A tryptophan on one of its helices is the most distinctive residue of this binding site, which belongs to a PH domain-containing protein from Nostoc sp. The binder is a helical miniprotein of 72 residues. All structures and binding changes described here are computed predictions rather than laboratory observations.

Target: MSFNSFSDETKAYVLEGVALASDEKPCILSFVNLNHWCLITNERLIWTNYQEFNNLHYEAIETVDINKESLLRLGAYFKKQNQEINIKTESGENFIVNIGEAGGSVFALLSVLGWAVAKKKH

Starting binder: QSPFPILMQAAEMLKSLPKKERKKQIKKSIKYILFYYGEEEAEEHLKKMKKVARAMNLSVKDFEKLEKEAKQ

Modelled complex:
Amino acid sequence: MSFNSFSDETKAYVLEGVALASDEKPCILSFVNLNHWCLITNERLIWTNYQEFNNLHYEAIETVDINKESLLRLGAYFKKQNQEINIKTESGENFIVNIGEAGGSVFALLSVLGWAVAKKKH
Amino acid sequence: QSPFPILMQAAEMLKSLPKKERKKQIKKSIKYILFYYGEEEAEEHLKKMKKVARAMNLSVKDFEKLEKEAKQ
């Protein structure tokens, strides 16, 4: 969902922990609860999952895609149950990000993140 | 809740990219729609994705070619 559509309290809570750069703009937030949210800015992907804080700038990302292991595991239930995206970094690390939403939201975030990565590399 | 308002908002990010890269990204999104929804349900979502492609300056003809390629 657009970051600006959230309550002032939620936006302040998320931004307090993030330390955005002066030119950095929060764009899209997926907010499940205080310990589980995912923020997309014009520069990076930021997510937390029960007290882990993670931060990846788009320049460091090689690819974003569905998680193939989730597809194999879930089979016919993939459409309904999958909430995960896979991120491979240029250094060869892999991250699984649970966005807290299934269905069309997964495709939207895969597309937006892929587009942000492509923009930084051109 | 529909994902396409988010995609429409984000389409501006791609306008500055070479046409080849914009086509590559749209084709990838079409493949995800076809995979995720199946042929019958995908048609509604592909109509909406066509609007997203137009927002990043790809023609209807461009989109239809990419759709055909994605179905191969």

That tryptophan is the target's W115, and all three of the binder's first helices reach it. Each mutant is made from the working design, the best so far, and compared with it.

Do P5A, L14M, K28R and Y37F help predicted binding, hurt it, or leave it alone? They help, and this becomes the working design. On helix 2, R28 keeps the lysine's hydrogen bond to the backbone of target V64 and also reaches that of L110, as suits arginine's broader head. M14 rests against target W115 as leucine did, F37 only grazes the target, and A5 has no steady contact. No single mutation can be credited.

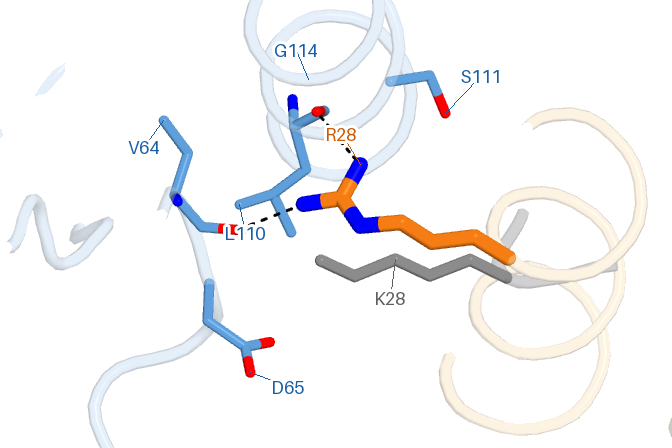
K28R near target V64 and L110, with the old side chain gray, the new one orange and target residues blue. Only one of the repeated predictions is pictured each time, with dashes for its possible hydrogen bonds; some don't hold up in repeat predictions, and the text doesn't count them.

Is predicted binding gained or reduced with A10E, A11E and P18V? Greatly reduced, and the model cannot place the binder reliably. In the working design, A10 of helix 1 sits against target W115, A11 brushes it, and loop residue P18 has no steady contact. Charged glutamates may be poorly tolerated beside that ring.

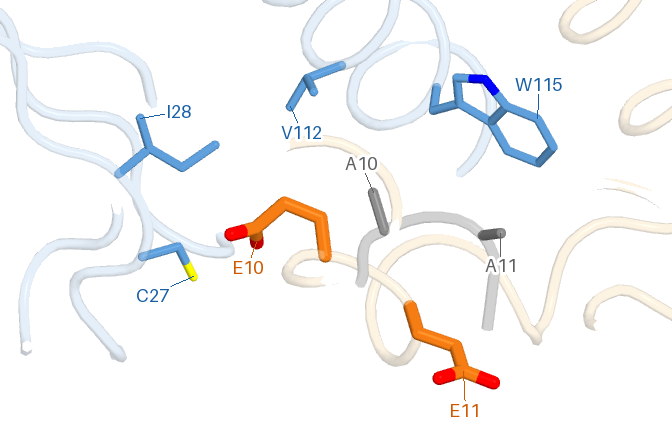
A10E and A11E near target V112 and W115.

Is binding expected to get worse or better with M13W and S29Y? Much worse. On helix 1, W13 reaches target C27, I40 and V112 but gives up methionine's contact with W115. On helix 2, Y29 lies against target F107 and S111, without serine's hydrogen bond to S111. The big rings may unsettle an already close fit.

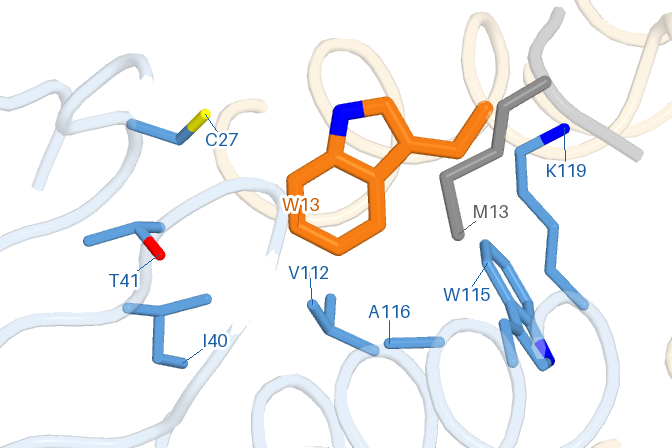
M13W among target C27, I40, V112 and W115.

How do P3V, L7Y and S29A rate in the prediction? They hurt badly. On helix 1, V3 shifts from target G104 to A108, while Y7 gains a hydrogen bond to S111 but loses leucine's contact with F107. A29 has no hydroxyl to offer S111, and binder M13 leaves target W115 and A116. The new bond apparently does not repay these losses.

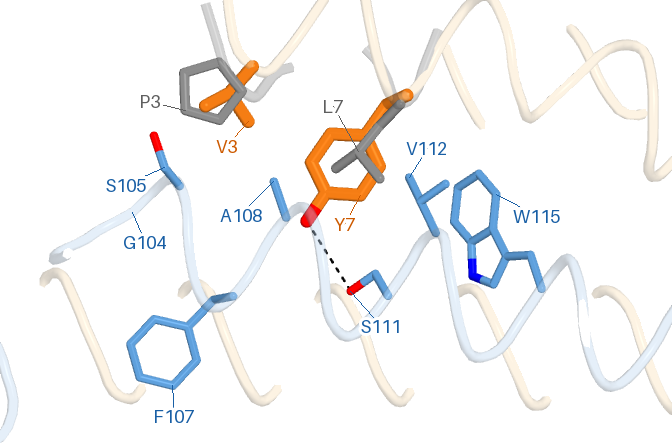
L7Y and P3V near target G104, F107, A108 and S111.

Do L7K, A11V, L17I and Y32W gain or lose predicted binding? They lose a great deal. K7 leaves target F107 and brings a charge near W115, which V11 only skims. In the loop, I17 loses target H122. On helix 2, W32 touches target I66 and F107 but lacks tyrosine's hydrogen bond to D65. Any of these changes could contribute.

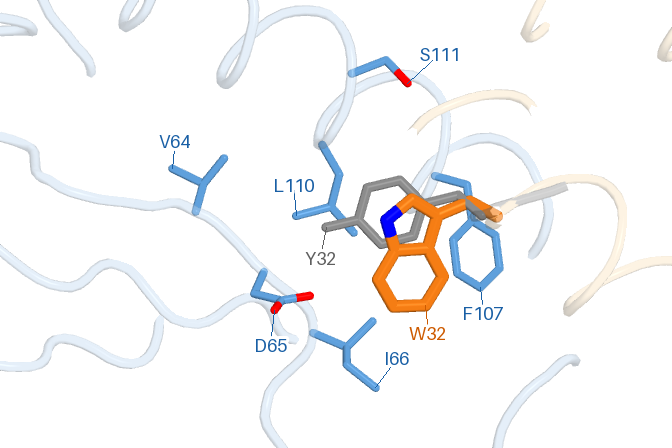
Y32W near target D65, I66 and F107.

Would binding be worse or better with F4Y, S16E, Q25A and I26L? Worse, the model predicts. Y4 stays against target F107, and E16 turns a hydrogen bond to K119 into a salt bridge. On helix 2, the shorter A25 keeps target W115 but loses A118, and L26 has no steady contact. Binder M13 also leaves target W115 and A116, so lost packing may outweigh the charge pair.

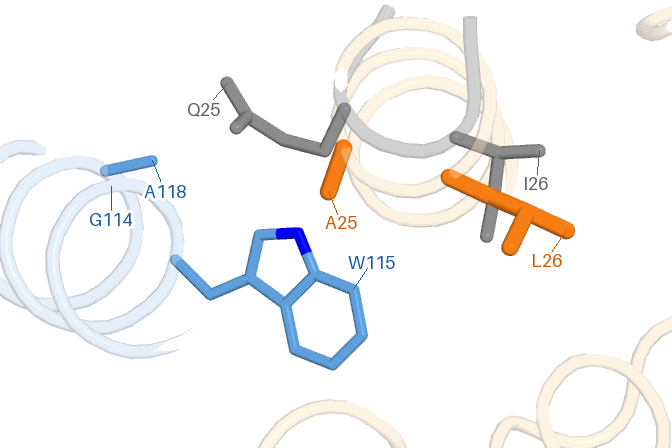
Q25A and I26L near target W115 and A118.

Are F4M, Y36H and G38S predicted to help, hurt or be neutral? They hurt severely. Binder Y36, at the end of helix 2, touches target I66, F78, K79 and V106 and hydrogen bonds to N82. H36 keeps only F78, and is probably too small and polar for this largely hydrophobic patch. M4 also loses target F107, and S38 has no steady contact.

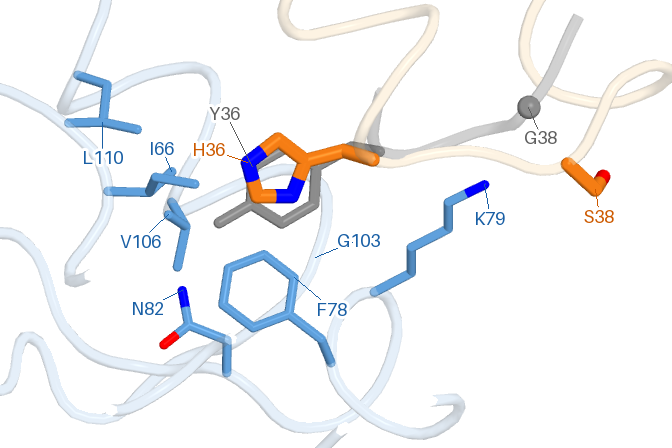
Y36H and G38S near target I66, F78, K79 and V106.

Is computed binding gained or reduced with Q1N, P3E, S16P and V60D? Neither; it is about the same, and the working design stays. E3 meets target G104 as proline did, and D60 lies off the interface. N1 and P16 give up hydrogen bonds to target S2 and K119, respectively. Either those bonds matter little or another change offsets them.

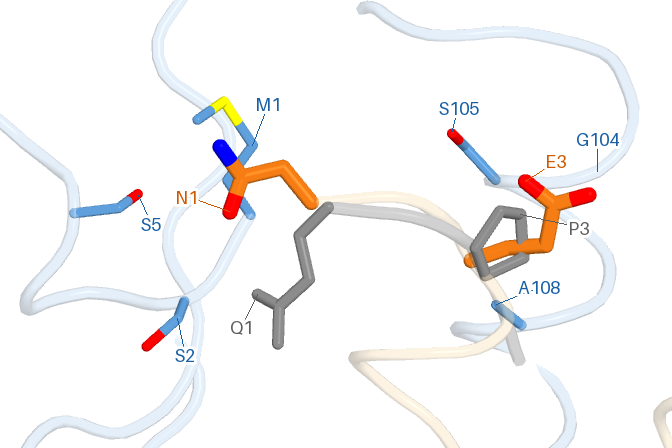
P3E and Q1N near target M1, S2 and G104.

Does the predicted binding get worse or better with S16N, L17F, Y36D and F37Y? Far worse, with no dependable bound arrangement. The mutations alter the binder's contacts with target K119 and H122, and replace the ring at position 36 with a short, charged side chain. That aspartate seems ill suited to its hydrophobic neighbors, though its effect is not isolated.

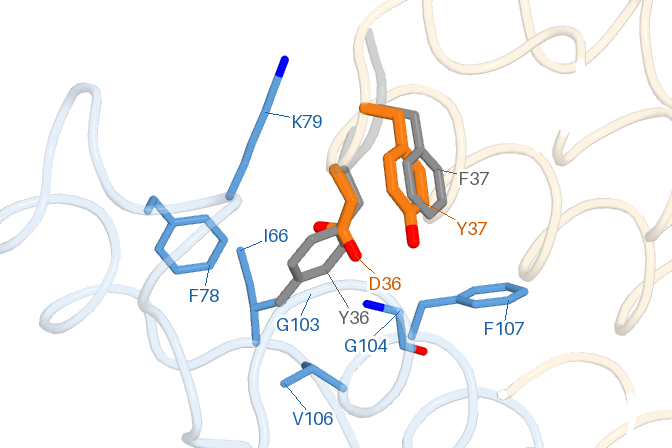
Y36D and F37Y near target I66, F78, G104 and V106.

How does the model rate A10F, M14L, F35E and M49F? They hurt. F10 adds contacts with target C27, I28 and V112, L14 keeps W115, and F49 on helix 3 trades F107 for W115. On helix 2, however, E35 loses all of phenylalanine's hold on target I66, L71 and F78. Uncovering that greasy surface may cost more than the new rings supply.

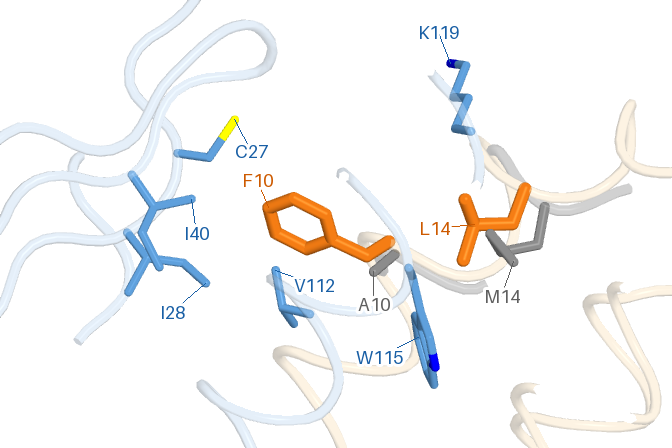
A10F and M14L near target C27, I28, V112 and W115.

Is binding predicted to rise or fall with P3E, Y36F and A55I? It rises, and all three mutations are carried forward. F36 gives up target K79 and the hydrogen bond to N82, but adds F107 and L110 to I66, F78 and V106. Without a hydroxyl, the ring plausibly settles further into the hydrophobic patch. E3 still meets target G104, and I55 has no steady contact.

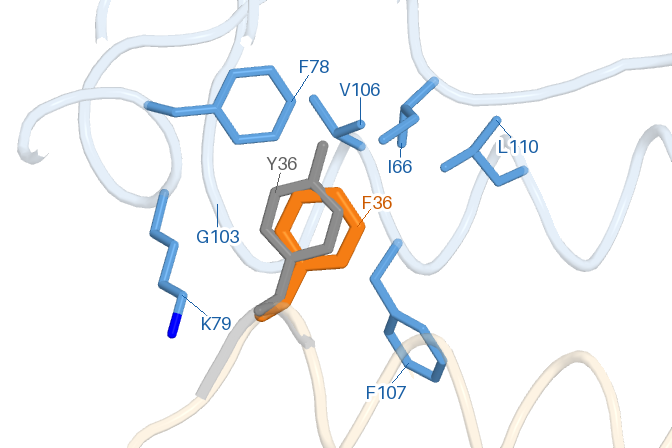
Y36F among target I66, F78, V106, F107 and L110.

Should we expect worse or better binding from S2I, E3Y, F36Y and M56V? Much worse. I2 grazes the target and Y3 gains F107 and A108, but the restored Y36 touches only F78 and K79. On helix 3, the shorter V56 no longer reaches target W115, and binder M13 loses it too. This fits a preference for phenylalanine at 36 without proving it.

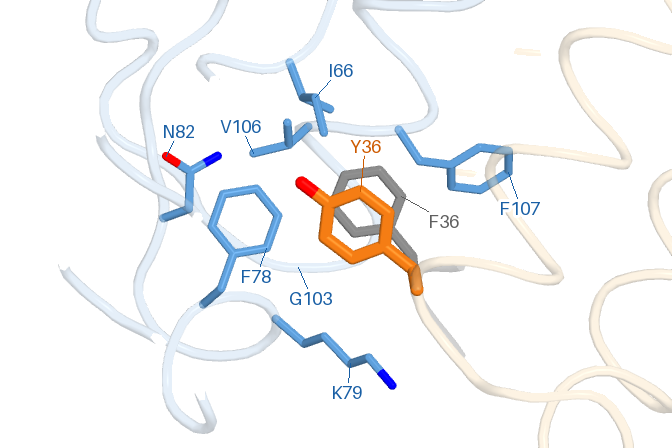
F36Y near target I66, F78, K79 and F107.

Do I6T, M14L and S29A help or hurt in the model? They hurt greatly. On helix 1, the smaller, more polar T6 keeps target I28 but loses M1, while L14 still touches W115. A29 again forfeits the hydrogen bond to target S111. That loss recurs in every mutant at position 29, suggesting that serine matters, although it is never changed alone.

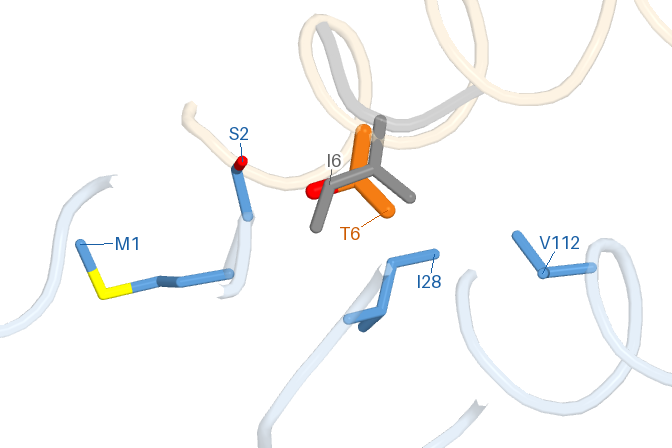
I6T near target M1 and I28.

Is predicted binding gained or reduced with E3R, L17P and E21D? Sharply reduced, and the binder's placement becomes uncertain. R3 reverses the charge near target G104. In the working design, L17 lies against target K119 and H122, and E21 hydrogen bonds to H122. Proline may distort the loop, and aspartate may be too short to keep that bond.

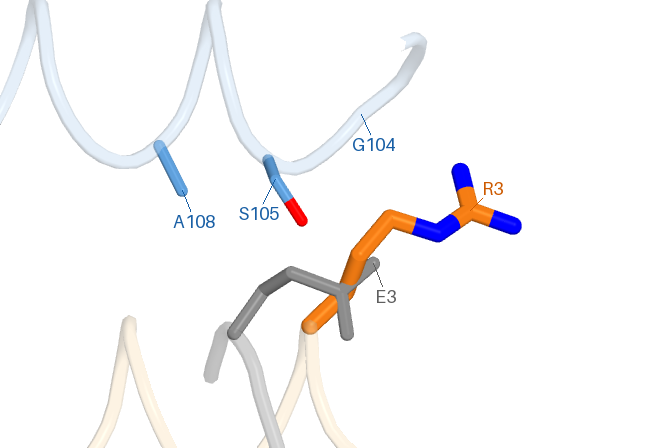
E3R near target G104, S105 and A108.

Does binding get worse or better with Q1N and I26M? Better, by prediction, and this becomes the working design. Neither new side chain steadily touches the target, so their own contacts do not explain it. Elsewhere, binder L17 gains target A118, while binder E3 and S29 add hydrogen bonds to the target's S105 backbone and W115, respectively. The binder may sit slightly differently.

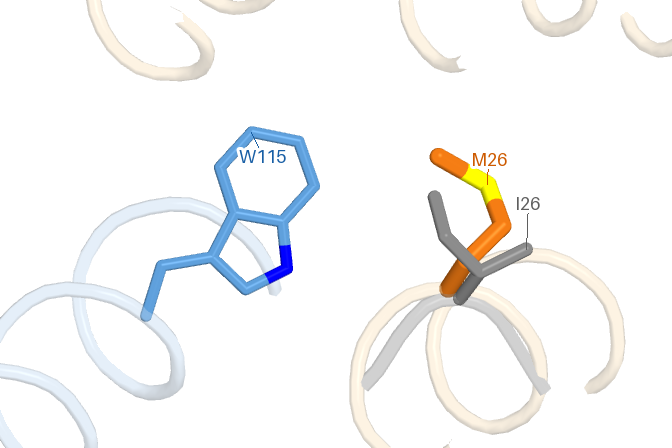
I26M near target W115.

What is the predicted effect of M13F, L17Q and F36L: helpful, harmful or neutral? Very harmful, and no trustworthy complex emerges. F13 puts a rigid ring where methionine meets target W115 and A116, Q17 makes the contact with A118, K119 and H122 polar, and L36 is smaller than the ring it replaces. Each could plausibly spoil the fit.

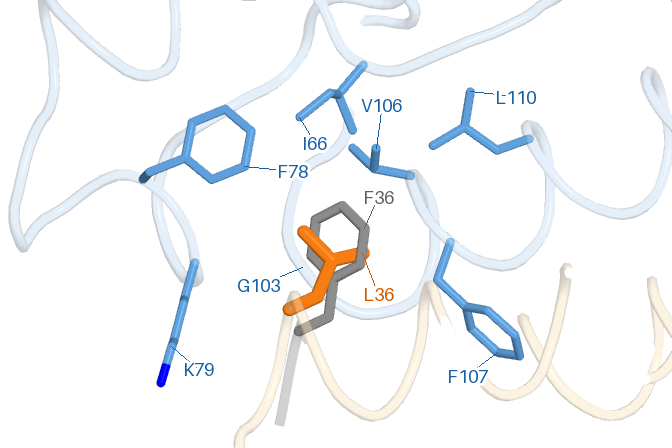
F36L near target I66, F78, F107 and L110.

The best design overall is the Q1N and I26M mutant, which also carries P3E, P5A, L14M, K28R, Y36F, Y37F and A55I. It is predicted to bind far better than the start, with a confidently modelled interface.

Final binder: NSEFAILMQAAEMMKSLPKKERKKQMKRSIKYILFFFGEEEAEEHLKKMKKVARIMNLSVKDFEKLEKEAKQ

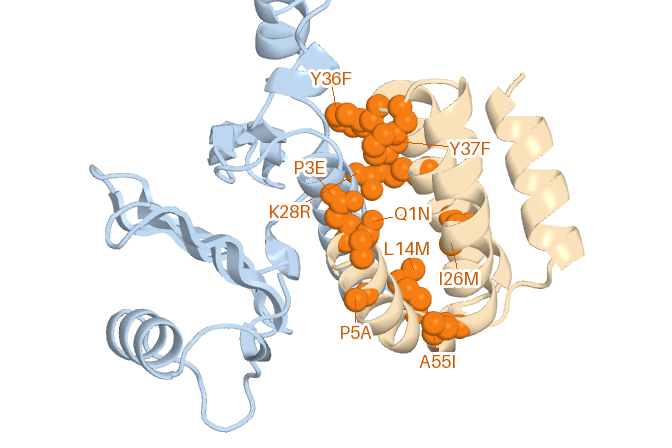
The whole final complex, with the target pale blue, the binder pale orange and side chains that differ from the start as orange spheres.

So what does this target want from a binder? The predictions favor a close hydrophobic fit around target W115, supplied by binder L7, A10, M13, M14, V52 and M56. They also favor aromatic cover for the patch formed by target I66, L71, F78, V106, F107 and L110, from binder F4, Y32, F35 and F36. Leucine at binder position 17 suits the stretch from target A118 to H122.

The favored polar side chains have specific partners: binder S29 with target S111 and W115, R28 with the V64 and L110 backbone, Y32 with D65, and E21 with H122. Since mutations always come in groups, these preferences are inferences. The predictions argue against charges at binder positions 7, 10, 35 and 36, large rings at 10 and 13, and replacing L17 or S29.